# Editing a minibinder against a universal stress protein

The target was a universal stress protein from Gammaproteobacteria, or possibly one domain of it, and the binder was a 94-residue minibinder.

Target sequence: MSYKHILVALDPSEDSNLLLEKAVMLAKVSGAELSFMSADEVYGIDHKEKFDAHKGLVDYPIKNILVGENSISERIEKAVKEEGVDLVVCYHHHDFWHALFSTAADLMKAVDVDLFVVSVPK

Starting binder: SPIPPPEILIRPKKLVTVRLFATNVSKESADNFVRDIKANPDLKITESEFVETKDESTLRVIIEANGGEISLDLLKKIFKAIAKNFFGEDLDLN

In silico complex, binder last:
Amino acid sequence: MSYKHILVALDPSEDSNLLLEKAVMLAKVSGAELSFMSADEVYGIDHKEKFDAHKGLVDYPIKNILVGENSISERIEKAVKEEGVDLVVCYHHHDFWHALFSTAADLMKAVDVDLFVVSVPK
Amino acid sequence: SPIPPPEILIRPKKLVTVRLFATNVSKESADNFVRDIKANPDLKITESEFVETKDESTLRVIIEANGGEISLDLLKKIFKAIAKNFFGEDLDLN
Repeated sequence: MSYKHILVALDPSEDSNLLLEKAVMLAKVSGAELSFMSADEVYGIDHKEKFDAHKGLVDYPIKNILVGENSISERIEKAVKEEGVDLVVCYHHHDFWHALFSTAADLMKAVDVDLFVVSVPK
Repeated sequence: SPIPPPEILIRPKKLVTVRLFATNVSKESADNFVRDIKANPDLKITESEFVETKDESTLRVIIEANGGEISLDLLKKIFKAIAKNFFGEDLDLN
């Protein structure tokens, strides 16, 4: 199985090490591009600074960091339609699942995109 | 050594099929998920395999709708079953 562009949805307030480990492993095996996005509906400039610090936690190039004023749904849609993302990797979060599921269901009518959901470590 | 938490890969194929790979899930959770999907008369399972090695356990399931395409409603039900059986959550996707 070979992905071209993997998007990781991160909540910078949580420990992302397991999620990043899984995403980097999949990216390395596939030779894929790897990008980050914010996993919550609250978007702001401080999330970008925290995400930039996360670049230093992975031994793999990060293509894009998708944060900003757009909703989760708009970020995912842009990544899939414009950047060719074909795998979304995330922890399961109640609020993020609503946005992810609704967006993915609409996109999956036209575009093959996979979801990889990882449990939040305690 | 501690058991790693569950990981779920969901691979829909143009909403004709949904392929699910669930790792680090118990046989009980896997059986309950399969039972919940089979209880829905609008869904069918065309492949189901649970494999347990000393390093991991894996459920592989292929799900199809009886009407050809998996509607948004049916996809919501599949996702609710995943949340319930593998994450212990009652996911409300209204």

The site combined a strand region, target D114 to V118, with a helical surface bearing W97, F101 and M108. The binder's first strand ran alongside the former, sharing backbone hydrogen bonds, while its second helix lay against the latter. All structures and binding effects described here were computed, and none was measured.

Each trial edited the incumbent, meaning the best design so far, and was compared with it.

## Trial 1: I8T

I8T left predicted binding about level, so the starting design stayed. In the binder's first strand, I8 had made a backbone hydrogen bond with target V117. Threonine had no lasting contact, and the binder adopted a different pose, so the tie says little about threonine's fit in the original arrangement.

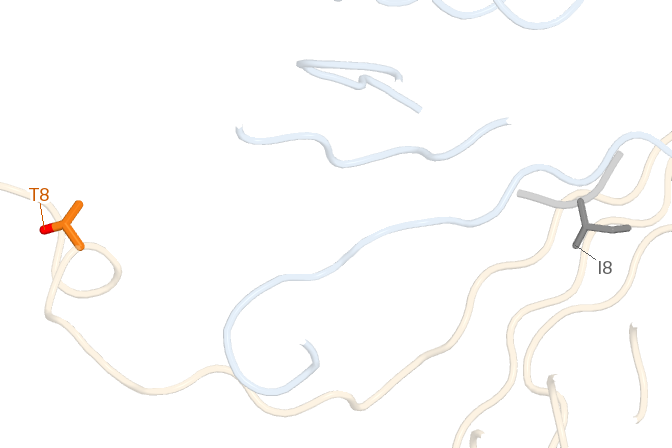
I8T with the old binder overlaid on the new pose, old side chain gray and new orange; target residues, blue in these close-ups, are too distant to appear here. In every panel, a dashed line is a polar contact in that particular model; the discussion ignores those that don't recur across predictions.

## Trial 2: K14G

K14G made a far better predicted binder and became the incumbent. This loop position, just past the first strand, kept its backbone hydrogen bond to target D112. Elsewhere, binder L91 gained contact with target H94, while binder L75 left target A105. Those small changes hardly explain the gain. Glycine may have let the loop bend more comfortably, or removed a positive charge near target K109.

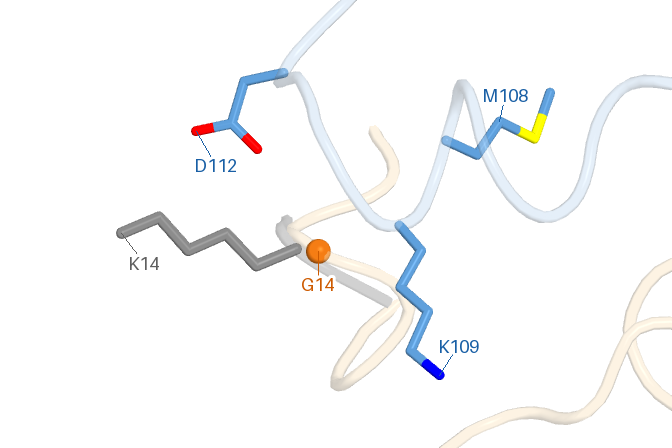
K14G beside target M108, K109 and D112.

## Trial 3: I8F/F87S

With I8F/F87S, the design was a far poorer predicted binder and was dropped. Binder I8 had paired with target V117, and F87, in the second helix, had rested against target H92, V117 and S119. The variant could not be placed reliably. Losing the ring at 87 or crowding the strand at 8 could each be responsible.

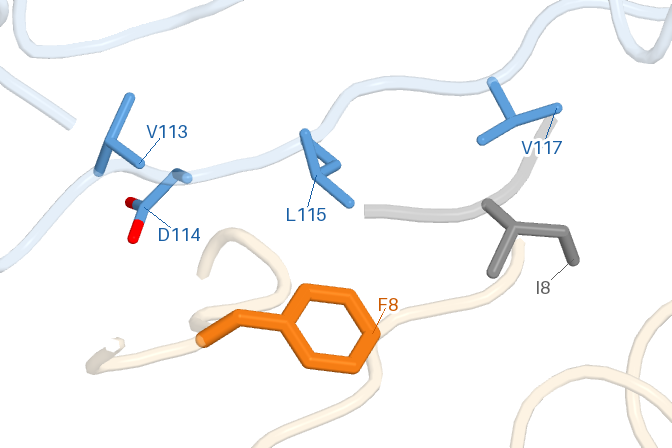
I8F overlaid on the earlier pose, with target V113, D114, L115 and V117.

## Trial 4: L9Y

A far poorer predicted binder came from L9Y, which was discarded. Tyrosine touched target M1 and F116 from the first strand, just as leucine had, and binder L75 regained target A105. The contacts do not account for the drop, though a rigid ring with a polar tip may suit this greasy patch less well.

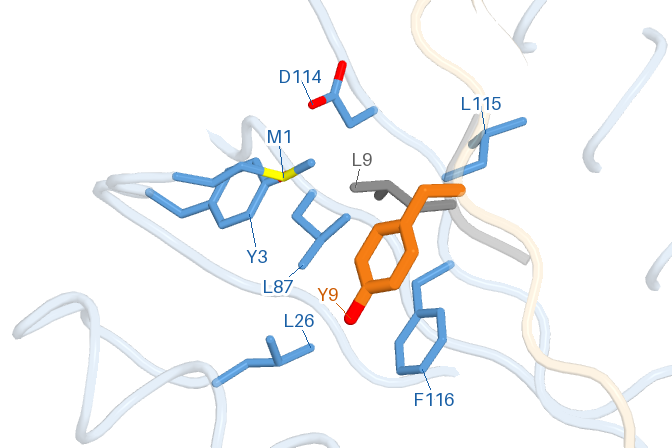
L9Y among target M1, Y3, L26, L87, D114, L115 and F116.

## Trial 5: A83S

A83S gave a better predicted binder and was carried forward. Alanine in the second helix had made no persistent contact, whereas serine hydrogen-bonded to target H92. A small hydroxyl group can reach a polar partner with little added bulk. That probably outweighed the contacts lost between binder L15 and target M108, and between binder L93 and target H98.

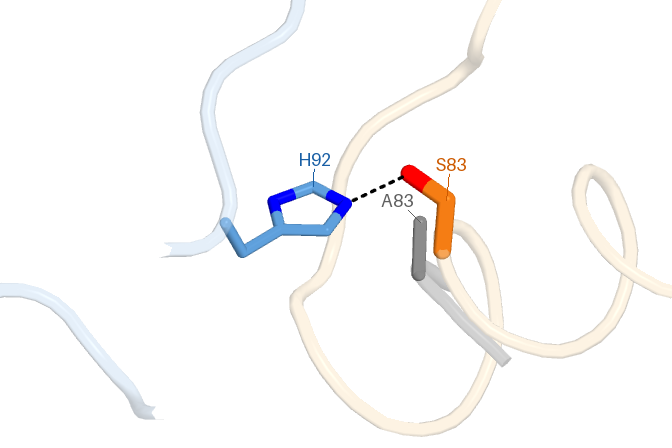
A83S next to target H92.

## Trial 6: I8Y/S83Q

The I8Y/S83Q variant was a far poorer predicted binder, and the incumbent stood. The pose shifted, and tyrosine lacked the backbone bond that I8 had made with target V117. Glutamine gave up serine's bond to target H92, instead touching and hydrogen-bonding to W97. Both side chains were larger and may have pushed the binder out of place, but their effects cannot be separated.

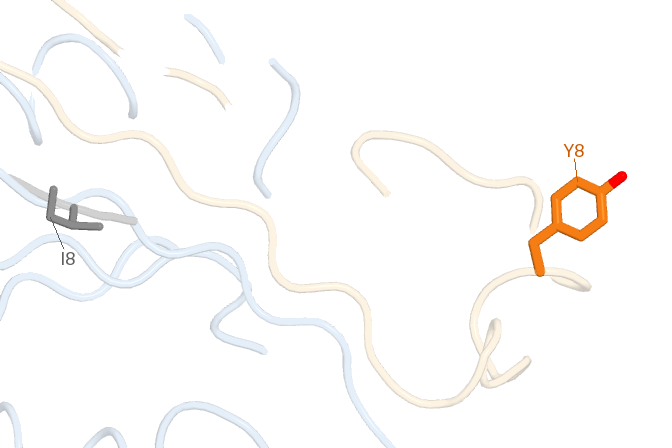
I8Y with the old binder overlaid on the new pose and no target residue near enough to draw.

## Trial 7: I10R/L75Y

I10R/L75Y yielded a far poorer predicted binder and was set aside. Binder I10 had met target L115 through both a backbone bond and packing; arginine did neither. In the second helix, tyrosine reached target F101, A104 and A105, where leucine had lacked a stable contact.

The pose moved, with F21 from the binder's second strand now pairing with target L115, and binder P5 and P6 leaving target S119. A charge at a hydrophobic position plausibly upset the pairing, although the tyrosine may have contributed.

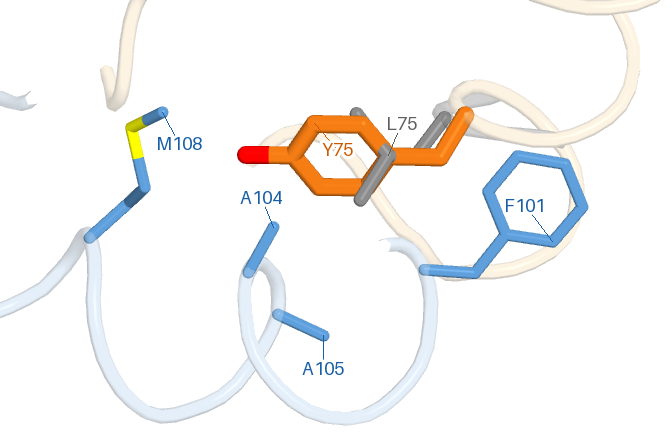
L75Y with target F101, A104 and A105 and M108, the old binder overlaid on the new pose.

## Trial 8: I8V/F21R/L91I

Together, I8V/F21R/L91I produced a better predicted binder, and all three edits were kept. Valine, which favors strands, preserved the backbone bond to target V117. Isoleucine at loop position 91 touched target H94 and W97 as leucine had, and position 21 in the second strand had no regular target contact before or after. Binder S83 also nestled against target H92. So little changed that no single edit can be credited.

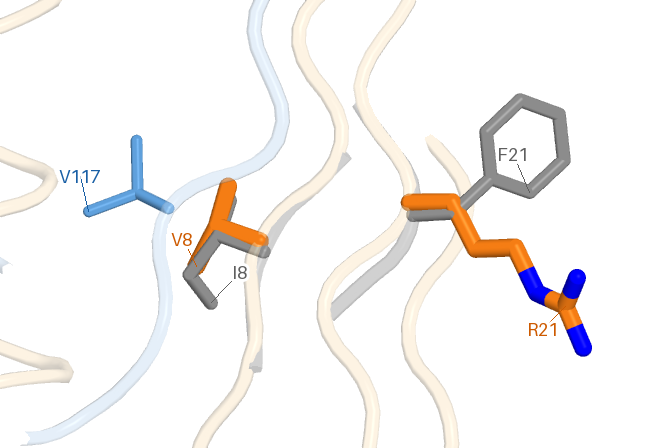
I8V and F21R, with target V117.

## Trial 9: E7K/P12A/E89K

E7K/P12A/E89K was a far poorer predicted binder and went no further. In the first strand, E7 had formed a salt bridge with target K22, and lysine put a like charge there instead. Alanine at 12 touched target M108, where proline had only grazed D112 to D114. Loop position 89 stayed against target H92, while binder P6 lost a hydrogen bond to target S119. Repulsion from K22 is the likeliest cause, but it was not tested alone.

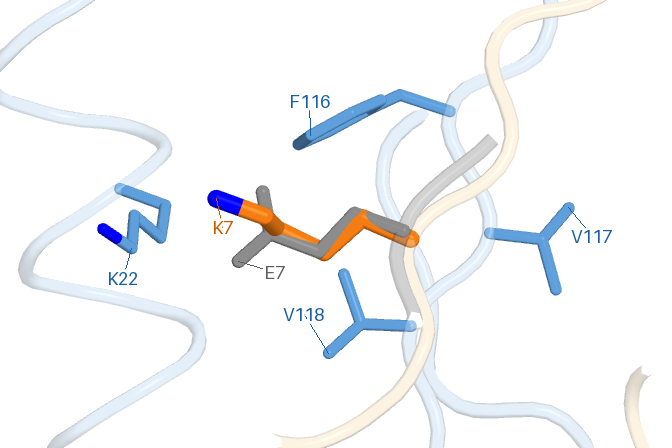
E7K with target K22, F116, V117 and V118.

## Trial 10: L72K

L72K was neither a better nor a poorer predicted binder, and it was not adopted. Lysine in the second helix lay against target F101 and A105, as leucine had. Its long hydrocarbon stem could presumably do the same job while leaving the charged tip exposed.

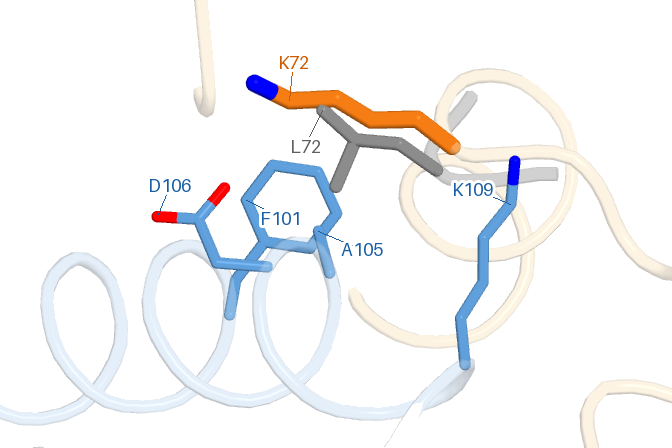
L72K near target F101, A105, D106 and K109.

## Trial 11: I70Y

Making I70Y led to a far poorer predicted binder, leaving the incumbent unchanged. This loop isoleucine, just before the second helix, had no consistent target contact, yet the variant had no dependable pose. Interface contacts offer no explanation; the larger ring may have disturbed the binder's own fold.

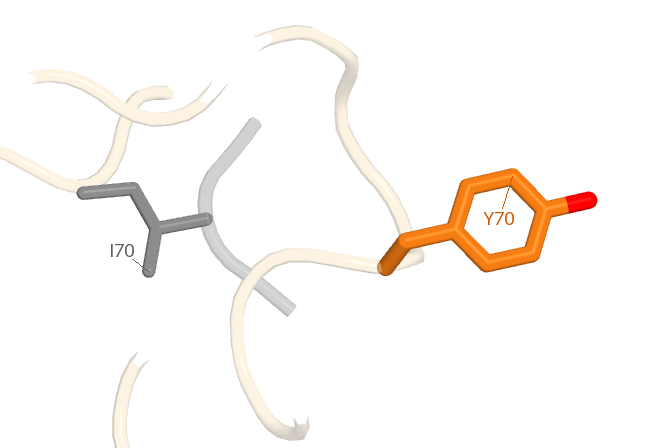
I70Y overlaid on the earlier pose, with no target residue in drawing range.

## Trial 12: I10S

I10S resulted in a far poorer predicted binder and was rejected. Serine lost both the backbone bond and the packing that isoleucine had with target L115, and the binder took another pose. Along with the arginine variant, this suggests that a hydrophobic, strand-favoring side chain at 10 helps hold the strands together.

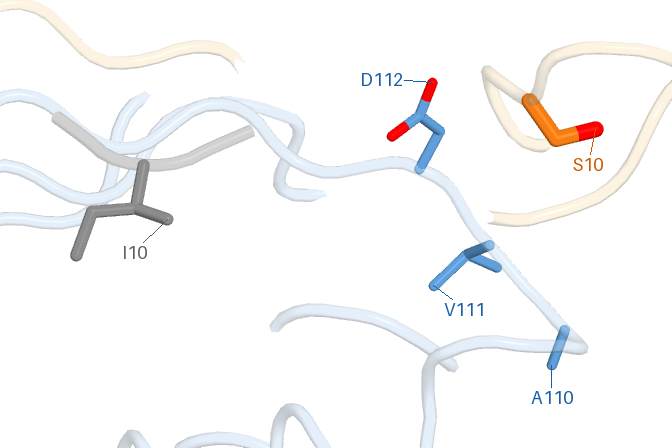
I10S with target A110, V111 and D112, the old binder overlaid on the new pose.

## Trial 13: F79I

After F79I, the design was an equally good predicted binder, and the incumbent remained. Phenylalanine in the second helix had touched target W97, F101 and L115. Isoleucine retained W97 and F101, though both it and binder I10 lost their packing with L115. A smaller hydrophobic side chain apparently sufficed.

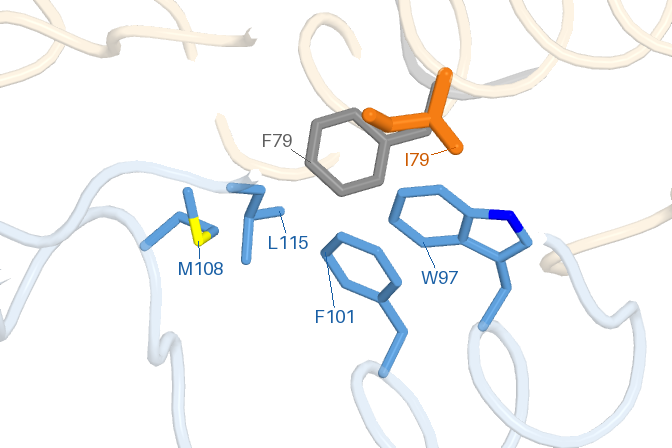
F79I among target W97, F101, M108 and L115.

## Trial 14: L15G/L72K

L15G/L72K was a better predicted binder and took over as the incumbent. Loop residue L15 had leaned on target K109. With glycine there, both binder G14 and G15 formed backbone hydrogen bonds with the backbone of target M108. Position 72 kept its contacts with target F101 and A105, and binder I10's packing moved from target L115 to W97.

Because L72K alone had been neutral on the same incumbent, L15G probably drove the gain, perhaps by letting the loop approach the target helix more closely.

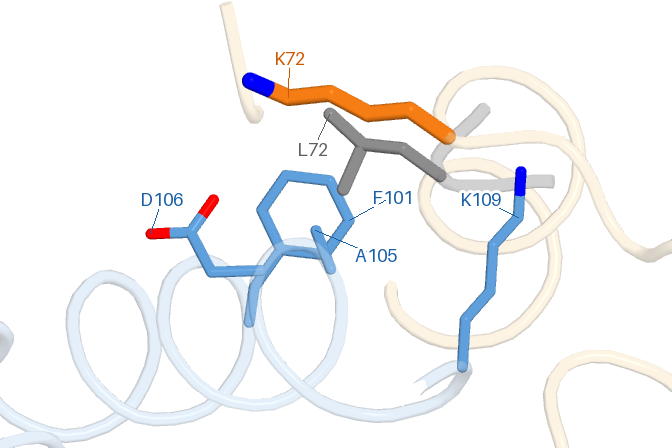
L72K alongside target F101, A105, D106 and K109.

## Trial 15: F87Y/D92S

The pair F87Y/D92S gave a poorer predicted binder and was not retained. Tyrosine kept phenylalanine's contacts with target H92, V117 and S119 and added a hydrogen bond to the V117 backbone. In the binder's final loop, serine lost D92's backbone bond to target H98 and only brushed F101. Binder K13's salt bridge with target D114 and binder G14's bond to target M108 also disappeared. The new bond seemingly did not offset these losses, and either edit could be responsible.

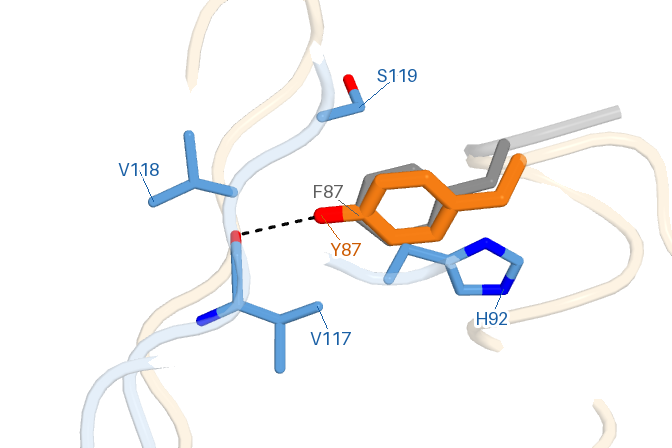
F87Y with target H92, V117, V118 and S119.

## Trial 16: P6V

P6V made a far poorer predicted binder and was abandoned. In the loop leading into the first strand, proline's backbone had bonded to both the backbone and the side chain of target S119. Valine kept only the backbone pairing. Binder P5 also left S119, and the K13 salt bridge and G14 bond to target M108 were lost. Proline's rigidity may have held this segment in its binding shape.

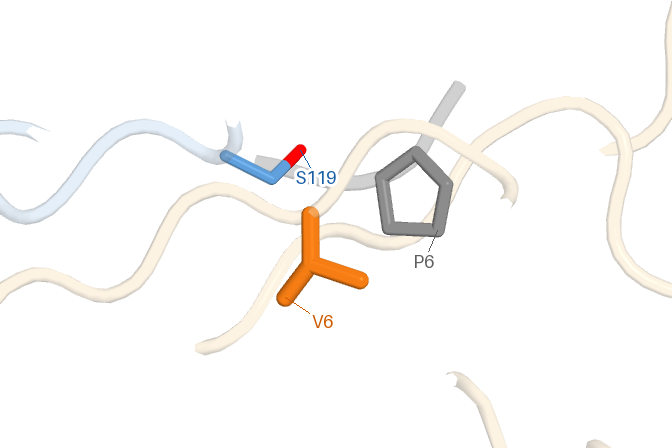
P6V beside target S119.

## Trial 17: L9A/E69R/F79L

With L9A/E69R/F79L came a far poorer predicted binder, so the incumbent held. Alanine at 9 still touched target F116 but no longer M1. Loop residue E69 had formed a salt bridge with target K109, which arginine scarcely reached. Leucine at 79 kept target W97 and F101 but lost L100, A104 and L115. Any of these could have mattered, although the earlier tolerance of F79I points tentatively toward the other two edits.

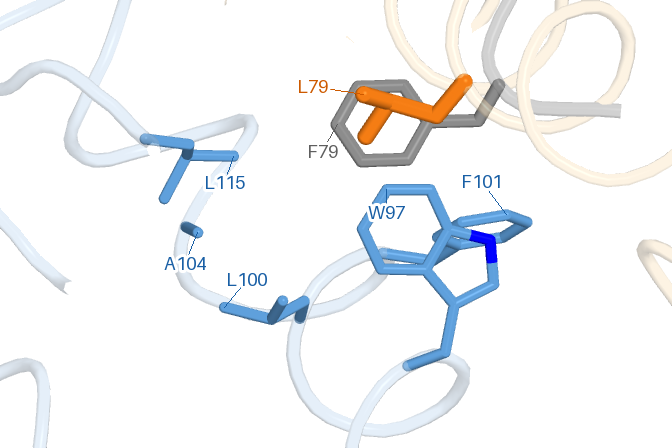
F79L among target W97, L100, F101, A104 and L115.

## What this target wants from a binder

The best design came from trial 14 and carried I8V/K14G/L15G/F21R/L72K/A83S/L91I. It was a far better predicted binder than the start, with a confidently modelled interface.

Final binder: SPIPPPEVLIRPKGGVTVRLRATNVSKESADNFVRDIKANPDLKITESEFVETKDESTLRVIIEANGGEISKDLLKKIFKAISKNFFGEDIDLN

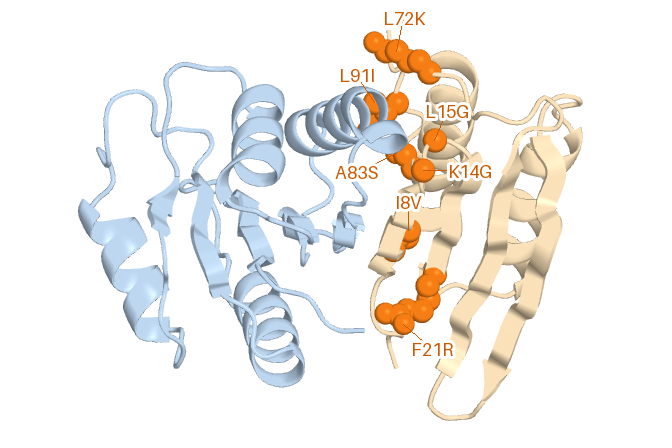
The final complex, target pale blue and binder pale orange, with side chains that differ from the start shown as orange spheres.

The predictions favor a binder strand paired with target L115 and V117, with proline at binder position 6, valine or isoleucine at 8, leucine at 9 and isoleucine at 10. They also favor glycines at 14 and 15, whose backbones reach target M108. The best design matched charges too, setting binder E7 against target K22, E69 against K109, and R11 and K13 against D114.

Along the binder's second helix, the predictions favor hydrophobic cover for target W97 and F101, with some latitude at 72 and 79. A small serine at 83 suited target H92, and phenylalanine remained the preferred residue at 87.

They argue against tyrosine at 9 or 70, serine at 10 and valine at 6. Aromatic residues at 8, arginine at 10 and reversed charges at 7 or 69 also look best avoided, though these were tried only alongside other edits.